The target was a DUF861 domain-containing protein from the Terrabacteria group.

Target sequence: MFFCNLDEDALAASVEYQFGGPIVGTKERMRTQFLVNNPEGTIAFESFAAGDTVNWSFFHAETHVVLRGEAEITYTLPPNHGKIKKATAKAGMAYVIINGTRAQFKITSSEPYVHVCVIMPRYHLEKYLLREEY

Starting minibinder sequence: MTLRELFKELKKTMNSKDSNQEEALEILDKILEKVKEENPELGEFLYQMFEDFVNNPSLYPPVDVQNFIGYVVIEVAYDNNDLDLIDLFFAAD

Backbone model:
Amino acid sequence: MFFCNLDEDALAASVEYQFGGPIVGTKERMRTQFLVNNPEGTIAFESFAAGDTVNWSFFHAETHVVLRGEAEITYTLPPNHGKIKKATAKAGMAYVIINGTRAQFKITSSEPYVHVCVIMPRYHLEKYLLREEY
Amino acid sequence: MTLRELFKELKKTMNSKDSNQEEALEILDKILEKVKEENPELGEFLYQMFEDFVNNPSLYPPVDVQNFIGYVVIEVAYDNNDLDLIDLFFAAD
């Protein structure tokens, strides 16, 4: 078995990642710890700062379990990314992001949005990137 | 060039206001060829995804390509047991 601890203080003290720039015109900011990452799966511990907006495209399905804070999620699904959907995620909720989802997380809480990311199996991007139906 | 040097070059290209996506994809191609040499299973898997982006540009806005690059950094870092590579690429300058 592979064990990890969900230590929010360690996450908050970790280096902030910044990704993106002039080519895309957006810069995504997050703190992420990859606590378990092997062929069986990934467990990552992640936070988005209060008041931030984070944009991400998902190339695999992943489960999120929300531990703290609140986010408004605006998202689109393949193959018709023109249909905008919205959801609210907050502490105590869990959800599954399906492969091909384009999402924006707007952090609406005064504290950081903190979730656990679970990806199992790790290599499940076979045909989902080709926008095949689930 | 080493994988670290290639990822440093890719980071610079992605952060440069004078660069374009084609330049980033050229560096990514070199990275994935080197990954295939060192770990054929992972390299082939990532290269199939890369080819999907190149062959189907109408399906993938620039942000999808950007996020795929991030995915590649993470997968290669864990394959090499080199978590410092993640910090090298994602930490603010």

All structures and effects described here were computed, and none was confirmed by experiment.

The first variant, N67H/I69F in binder helix 4, was predicted to be neutral relative to the parent (the best design so far, here the starting sequence). H67 packed against target W56, as the asparagine had, and added a hydrogen bond to the backbone of target S57. F69 lost the contact that the isoleucine had made with target F19. The gain and loss may have offset each other, and neither swap was kept.

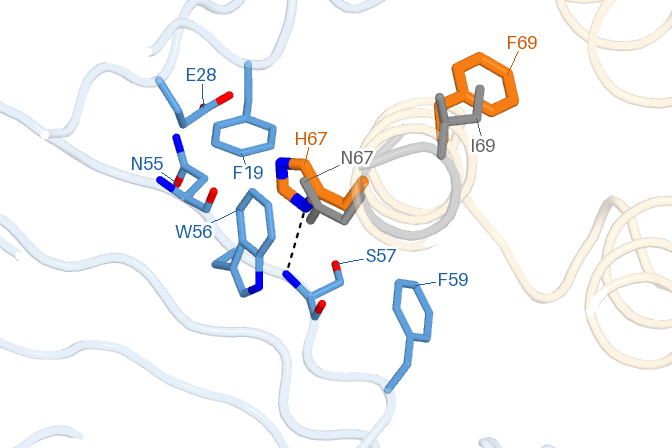
N67H/I69F near target F19, W56 and S57, with old side chains in gray, new ones in orange and target residues in blue. The close-ups each come from a single predicted structure, whose polar contacts are dashed; only those that persist from model to model count as bonds in the text.

F53W, in binder helix 3, was predicted to be deleterious. The parent's phenylalanine lay against target F59, whereas the variant could not be placed reliably on the target. The larger indole may have been hard to accommodate beside that loop residue, and F53 was retained.

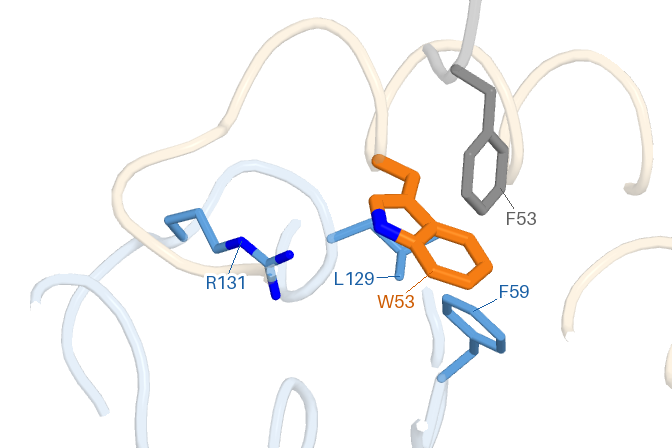
F53W overlaid on the parent's pose, with target F59, L129 and R131.

A deleterious effect was also predicted for N15D/A92Y. Binder N15, in helix 1, had only grazed target G20, G21 and P22, while A92, in the binder's terminal loop, had rested on target Q18. The variant had no dependable binding mode, so the added charge and the added bulk could not be judged separately.

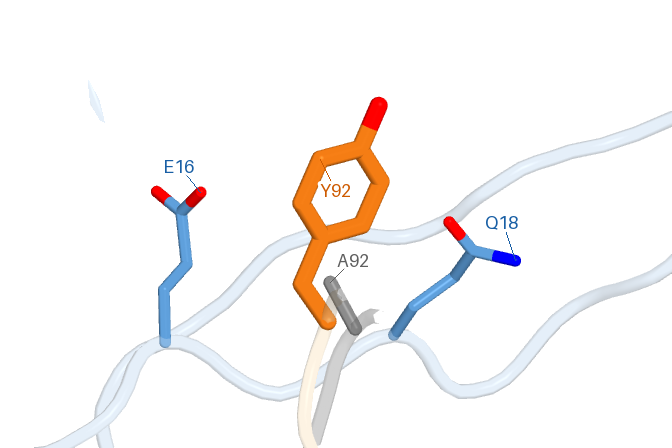
A92Y beside target E16 and Q18.

P61Y/A92N, which altered two binder loops, was predicted to be deleterious. In the parent, P61 packed against target R102 and A92 against target Q18, but the variant's placement was uncertain. Proline restricts the backbone, and its removal may have loosened the approach to helix 4, although a cost from N92 was equally possible.

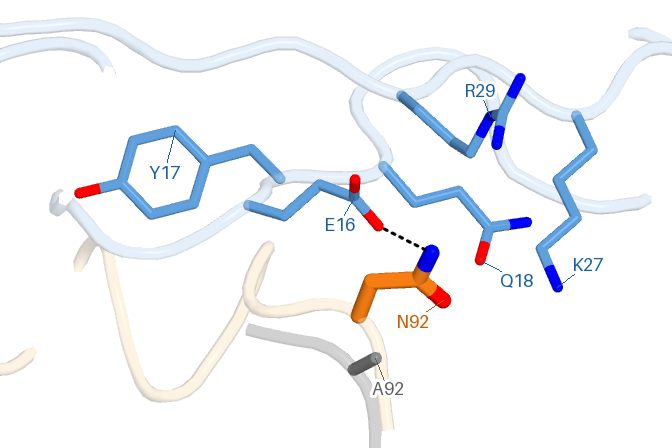
A92N with target E16, Y17, Q18, K27 and R29.

The triple swap M49W/L59Q/F68W was predicted to be neutral. In binder helix 3, W49 kept the methionine's contact with target F59 but exchanged target L125 and L129 for K127. The binder loop lost its backbone hydrogen bond from position 59 to target R102, and W68 in helix 4 only brushed target F59, on which the phenylalanine had packed. New hydrogen bonds from binder Q66 to target T26 and from binder Y71 to target H60 may have compensated. The parent was unchanged.

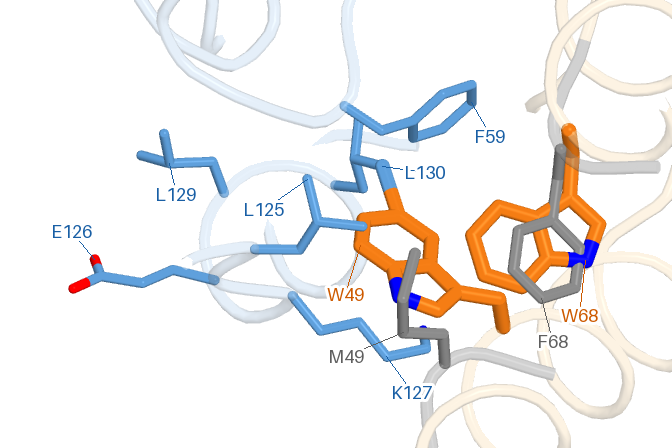
M49W and F68W near target F59, L125, K127 and L129.

Y60D/Q66T was predicted to be deleterious and yielded no reliable model of the complex. Binder Y60, in a loop, had made little contact with target R102, while Q66 in helix 4 had packed against target F19, G20 and V24. Threonine is β-branched and generally a poor helix former, but its effect could not be separated from that of the aspartate.

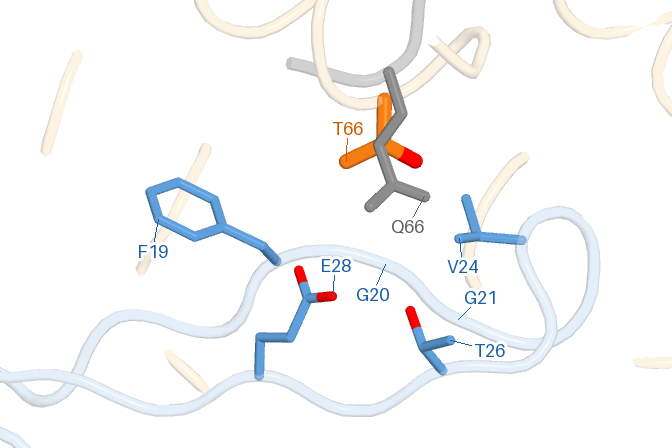
Q66T with target F19, G20, V24 and neighboring residues.

For V63F/Q66Y/F90V, the predicted effect was again deleterious, with no well-defined pose. The helix 4 swaps put aromatic rings where binder V63 and Q66 had met target V24. In helix 5, valine replaced a phenylalanine that packed on target Y17 and F19 and formed a backbone-to-backbone hydrogen bond with target Q18. Crowding near the target's V24 and lost packing on its strand were both plausible causes.

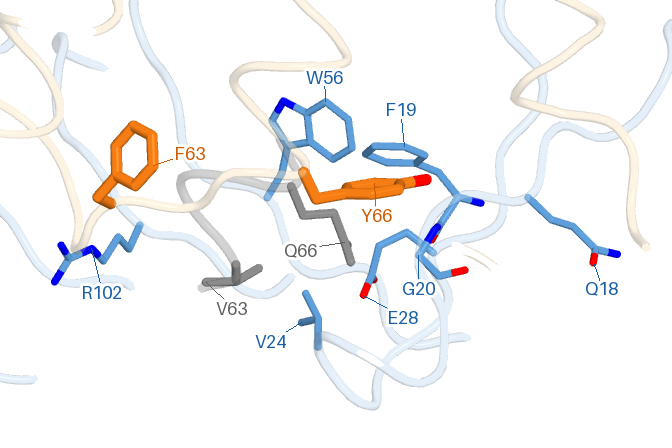
Q66Y and V63F overlaid on the parent's pose, near target F19, G20 and V24.

A92I alone was predicted to be neutral. Where the alanine had packed only on target Q18, the isoleucine also reached target E16, Y17 and R29 and formed a backbone hydrogen bond with E16. Elsewhere, binder V63 moved from target V24 to N55. The wider contact at the binder's end brought no evident advantage, and the swap was not carried forward.

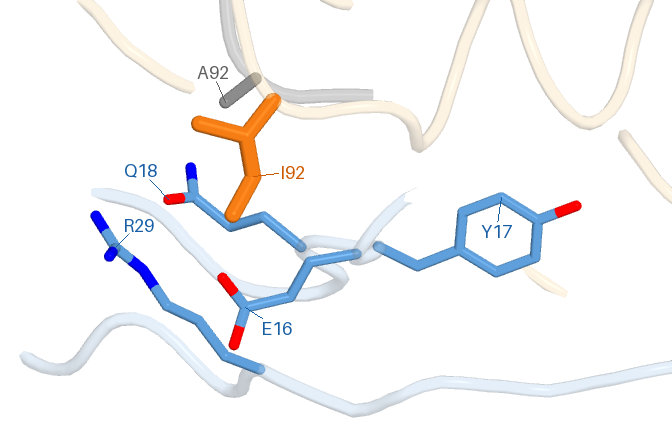
A92I against target E16, Y17, Q18 and R29.

A neutral effect was likewise predicted for S19A, in the loop after binder helix 1. The alanine packed on target I23, which the serine had scarcely reached, and a salt bridge appeared between binder D52 and target R131. A methyl group suits an isoleucine neighbor, but this small contact apparently mattered little, and S19 stayed.

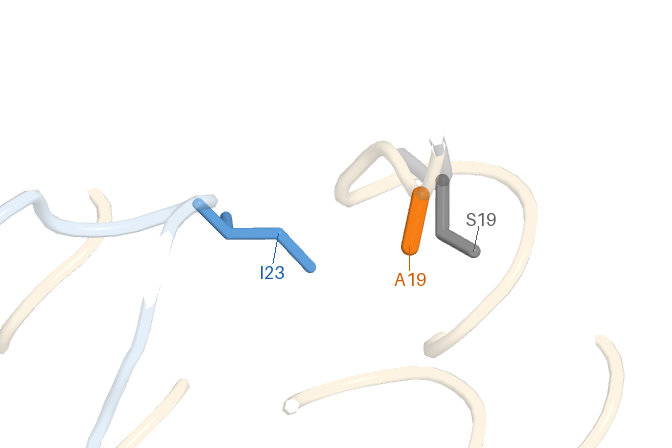
S19A beside target I23.

V63R/G70D/I74L, all in binder helix 4, was predicted to be beneficial and became the parent. R63 preserved the valine's contact with target V24 and extended to a polar patch, forming a salt bridge with target E28, donating a hydrogen bond to T26 and packing on N55. D70 packed against target F19 and W56, whereas the glycine had only skirted F19. L74 met target F34 much as the isoleucine had. The long, positively charged arginine complemented the acidic patch, but the gain could be assigned only to the swaps together.

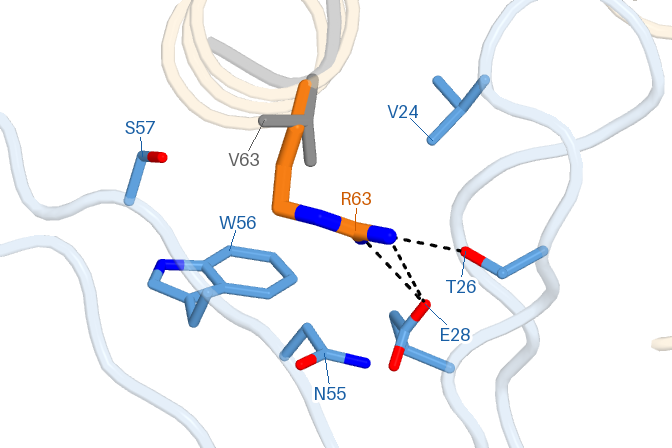
V63R with target V24, T26, E28 and N55.

On this new parent, Y78D in binder helix 4 was predicted to be neutral. The tyrosine had hydrogen-bonded to target N37 and packed against N37, T42 and R122. The aspartate instead contacted target N38 and formed a salt bridge with R122. Although not adopted, the swap suggested that the aromatic ring was replaceable.

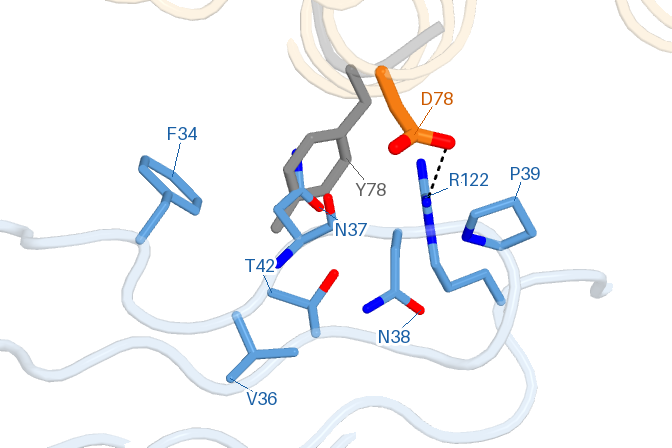
Y78D near target N37, N38, T42 and R122.

L74G/Y78F/A91L was predicted to be strongly deleterious. Glycine at binder position 74 removed the leucine's packing on target F34. F78 lay against target F34, N37 and R122 but could not make the tyrosine's hydrogen bond, and L91 in the terminal loop packed on target V15, which the alanine had only brushed. Loss of a hydrophobic side chain, together with glycine's flexibility within a helix, offered a likely explanation, though L74G was not tested alone.

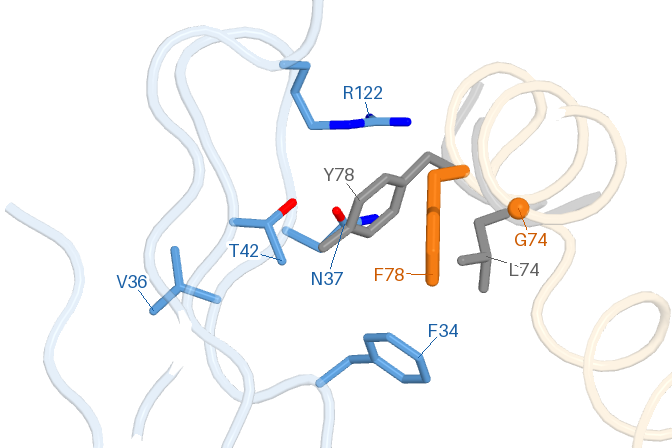
Y78F and L74G with target F34, N37 and R122.

The single swap Q66G, in binder helix 4, was predicted to be beneficial and was carried forward. The glutamine had packed on target G20 and V24, whereas the glycine hardly reached V24. Binder M14 now contacted target G20, and binder P62 packed on target V24 as R63 left it. Removing the side chain may have let neighboring residues settle against this part of the target. That reading was compatible with the poorer earlier variants carrying threonine or tyrosine here, although both contained other swaps.

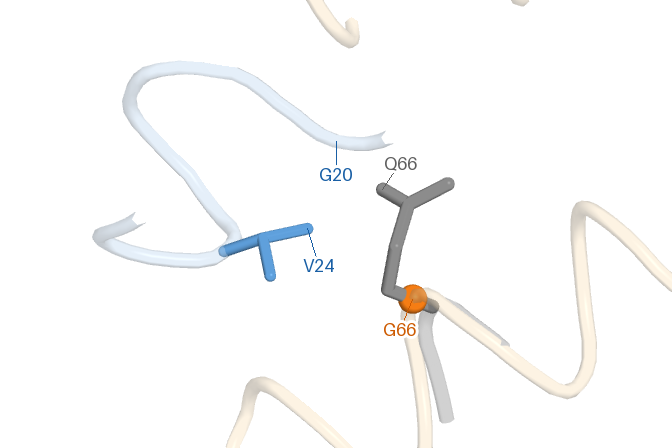
Q66G beside target G20 and V24.

Y78A/A92P was also predicted to be beneficial, and both swaps entered the parent. In the preceding design, binder Y78 packed on target F34 and N37; the alanine sat against N37, N38 and R122. P92 gave up a backbone hydrogen bond to target E16, kept the contact with Q18 and added V15, while binder D87 gained packing on target Y17. Alanine favors helices and proline may have steadied the terminal loop, but their contributions were not resolved.

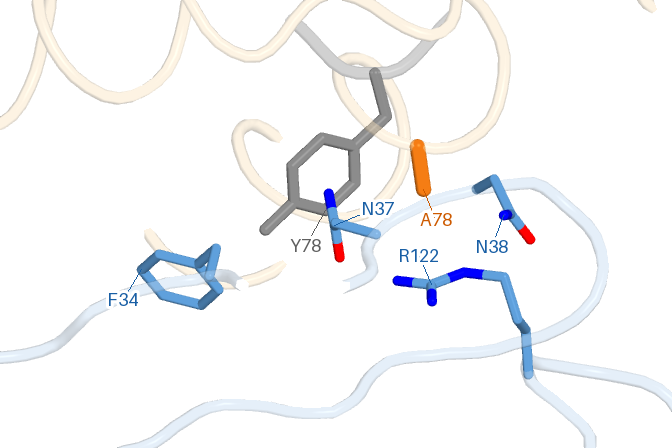
Y78A with target F34, N37, N38 and R122.

The prediction for M14L/D52E/F90L was deleterious. In binder helix 1, L14 kept target I23 but traded G20 for P22. In helix 3, E52 lost the aspartate's salt bridge to target R131 despite carrying the same charge. L90 retained the phenylalanine's partners, target Y17, Q18 and F19, though a leucine may have covered the aromatic rings less well. Any of these changes could have contributed.

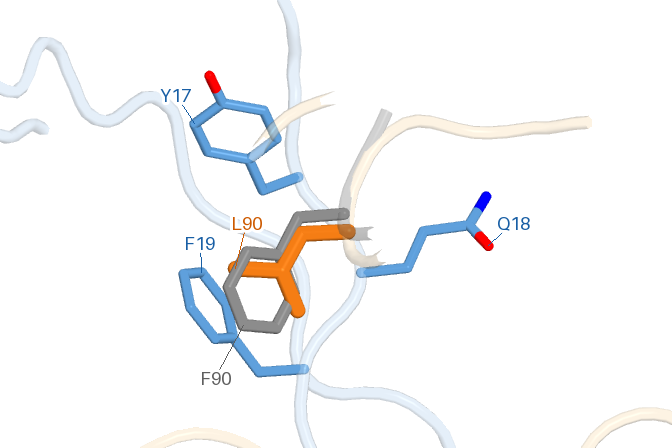
F90L against target Y17, Q18 and F19.

M49V/R63A/F90K was predicted to be strongly deleterious. Binder V49 still packed on target F59, but A63 lost the arginine's salt bridge to target E28 and hydrogen bond to T26. K90 contacted target V15 in place of Y17 and F19, and the backbone hydrogen bond to target Q18 disappeared. Giving up both a polar anchor and an aromatic contact probably accounted for the size of the effect.

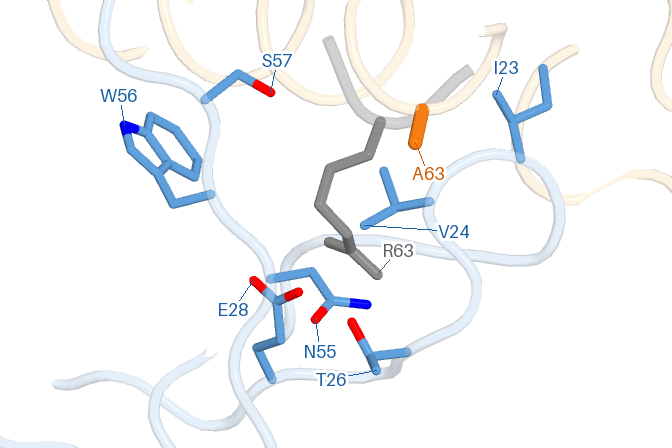
R63A with target V24, T26, E28, N55 and S57.

N67H, now introduced alone, was predicted to be deleterious. The parent's asparagine in helix 4 packed on target W56, S57 and F59 and hydrogen-bonded to the S57 backbone. Histidine kept that bond and added another to S57, but no longer met F59. Binder M14, N15 and D87 also lost contacts with target G20, K27 and Y17, respectively, while binder Y60 gained target Y128. The ring may have fitted this interface less well than the starting one, where N67H/I69F had been neutral.

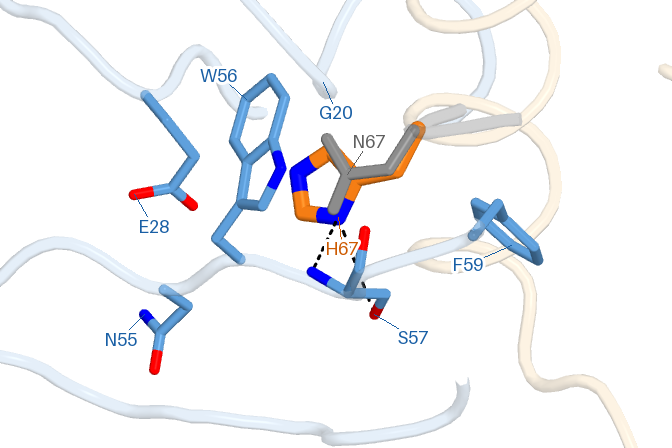
N67H near target W56, S57 and F59.

A strongly deleterious effect was predicted for A24M/L42W/F68I, in binder helices 2, 3 and 4. None of the new side chains held a stable contact with the target, whereas A24 had grazed target I23, L42 had packed on Y123 and F68 on F59. The binder shifted, and its M14, N15 and F45 lost contacts as well. Altered packing among the binder's helices may have contributed, but no single swap could be held responsible.

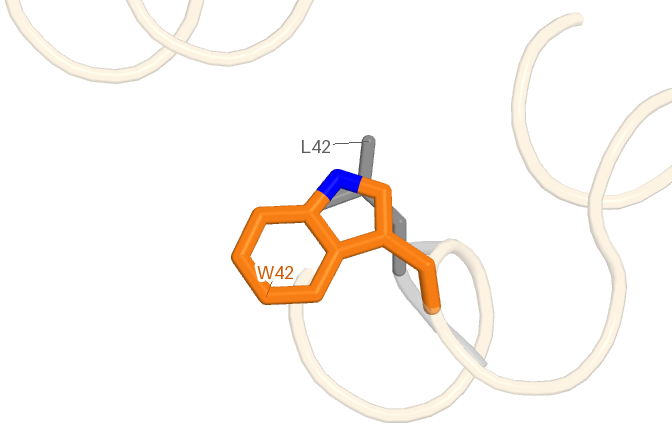
L42W, with the parent binder overlaid on the variant's pose and no target residue close enough to be drawn.

N15K/R63M/F90L was predicted to be strongly deleterious. Binder K15 packed on target P22 but lost the asparagine's hydrogen bond to target K27, whose charge a lysine would tend to repel. M63 was long but uncharged, and lost the arginine's bonds to target E28 and T26. L90 again kept its contacts with target Y17, Q18 and F19. The earlier F90L variant had suffered less, which suggested a cost at binder position 63, position 15 or both.

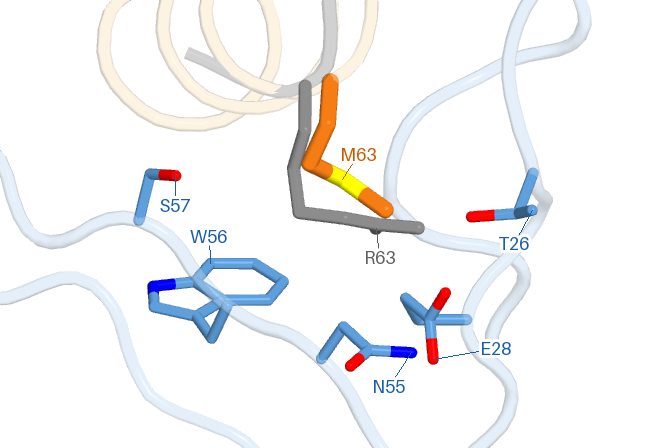
R63M with target T26, E28, N55 and S57.

The best design overall carried V63R/Q66G/G70D/I74L/Y78A/A92P. It had a confidently modeled interface and was predicted to be a large improvement on the starting minibinder.

Final sequence: MTLRELFKELKKTMNSKDSNQEEALEILDKILEKVKEENPELGEFLYQMFEDFVNNPSLYPPRDVGNFIDYVVLEVAADNNDLDLIDLFFAPD

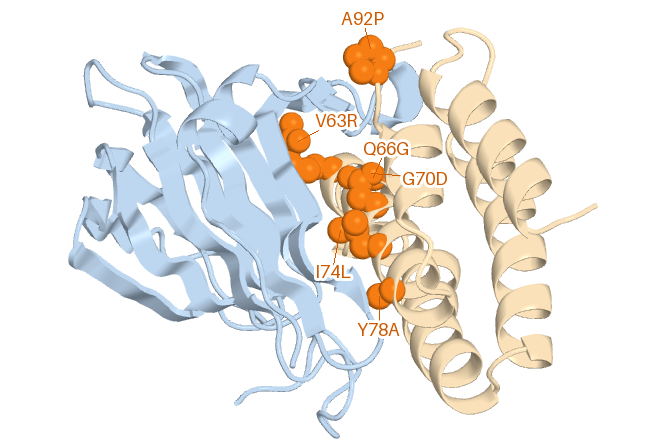
The final complex, with the target in pale blue, the binder in pale orange and side chains that differ from the start as orange spheres.

Taken together, the predictions favored an interface centered on binder helix 4, with polar side chains matched to particular partners. These were arginine at binder position 63 for target E28 and T26, and asparagine at 67 for the target S57 backbone. Binder D64 and E75 paired with target R102 and R122 in the final model, although neither was varied. Nonpolar packing came from binder M49, F53 and F68 around target F59, L74 on target F34, and F90 on target Y17 and F19, where the binder backbone also bonded to target Q18. Binder D70 lay against target F19 and W56.

The predictions also favored leaving room, with glycine at binder position 66 near target V24 and, as a pair, alanine at 78 and proline at 92. They argued against tryptophan at 53 and, in the improved interface, histidine at 67. With less certainty, because the swaps came in combinations, they disfavored removing the charge at 63, the side chain at 74 or the aromatic ring at 90. Extra peripheral contacts, such as those of A92I and S19A, brought no predicted benefit on their own.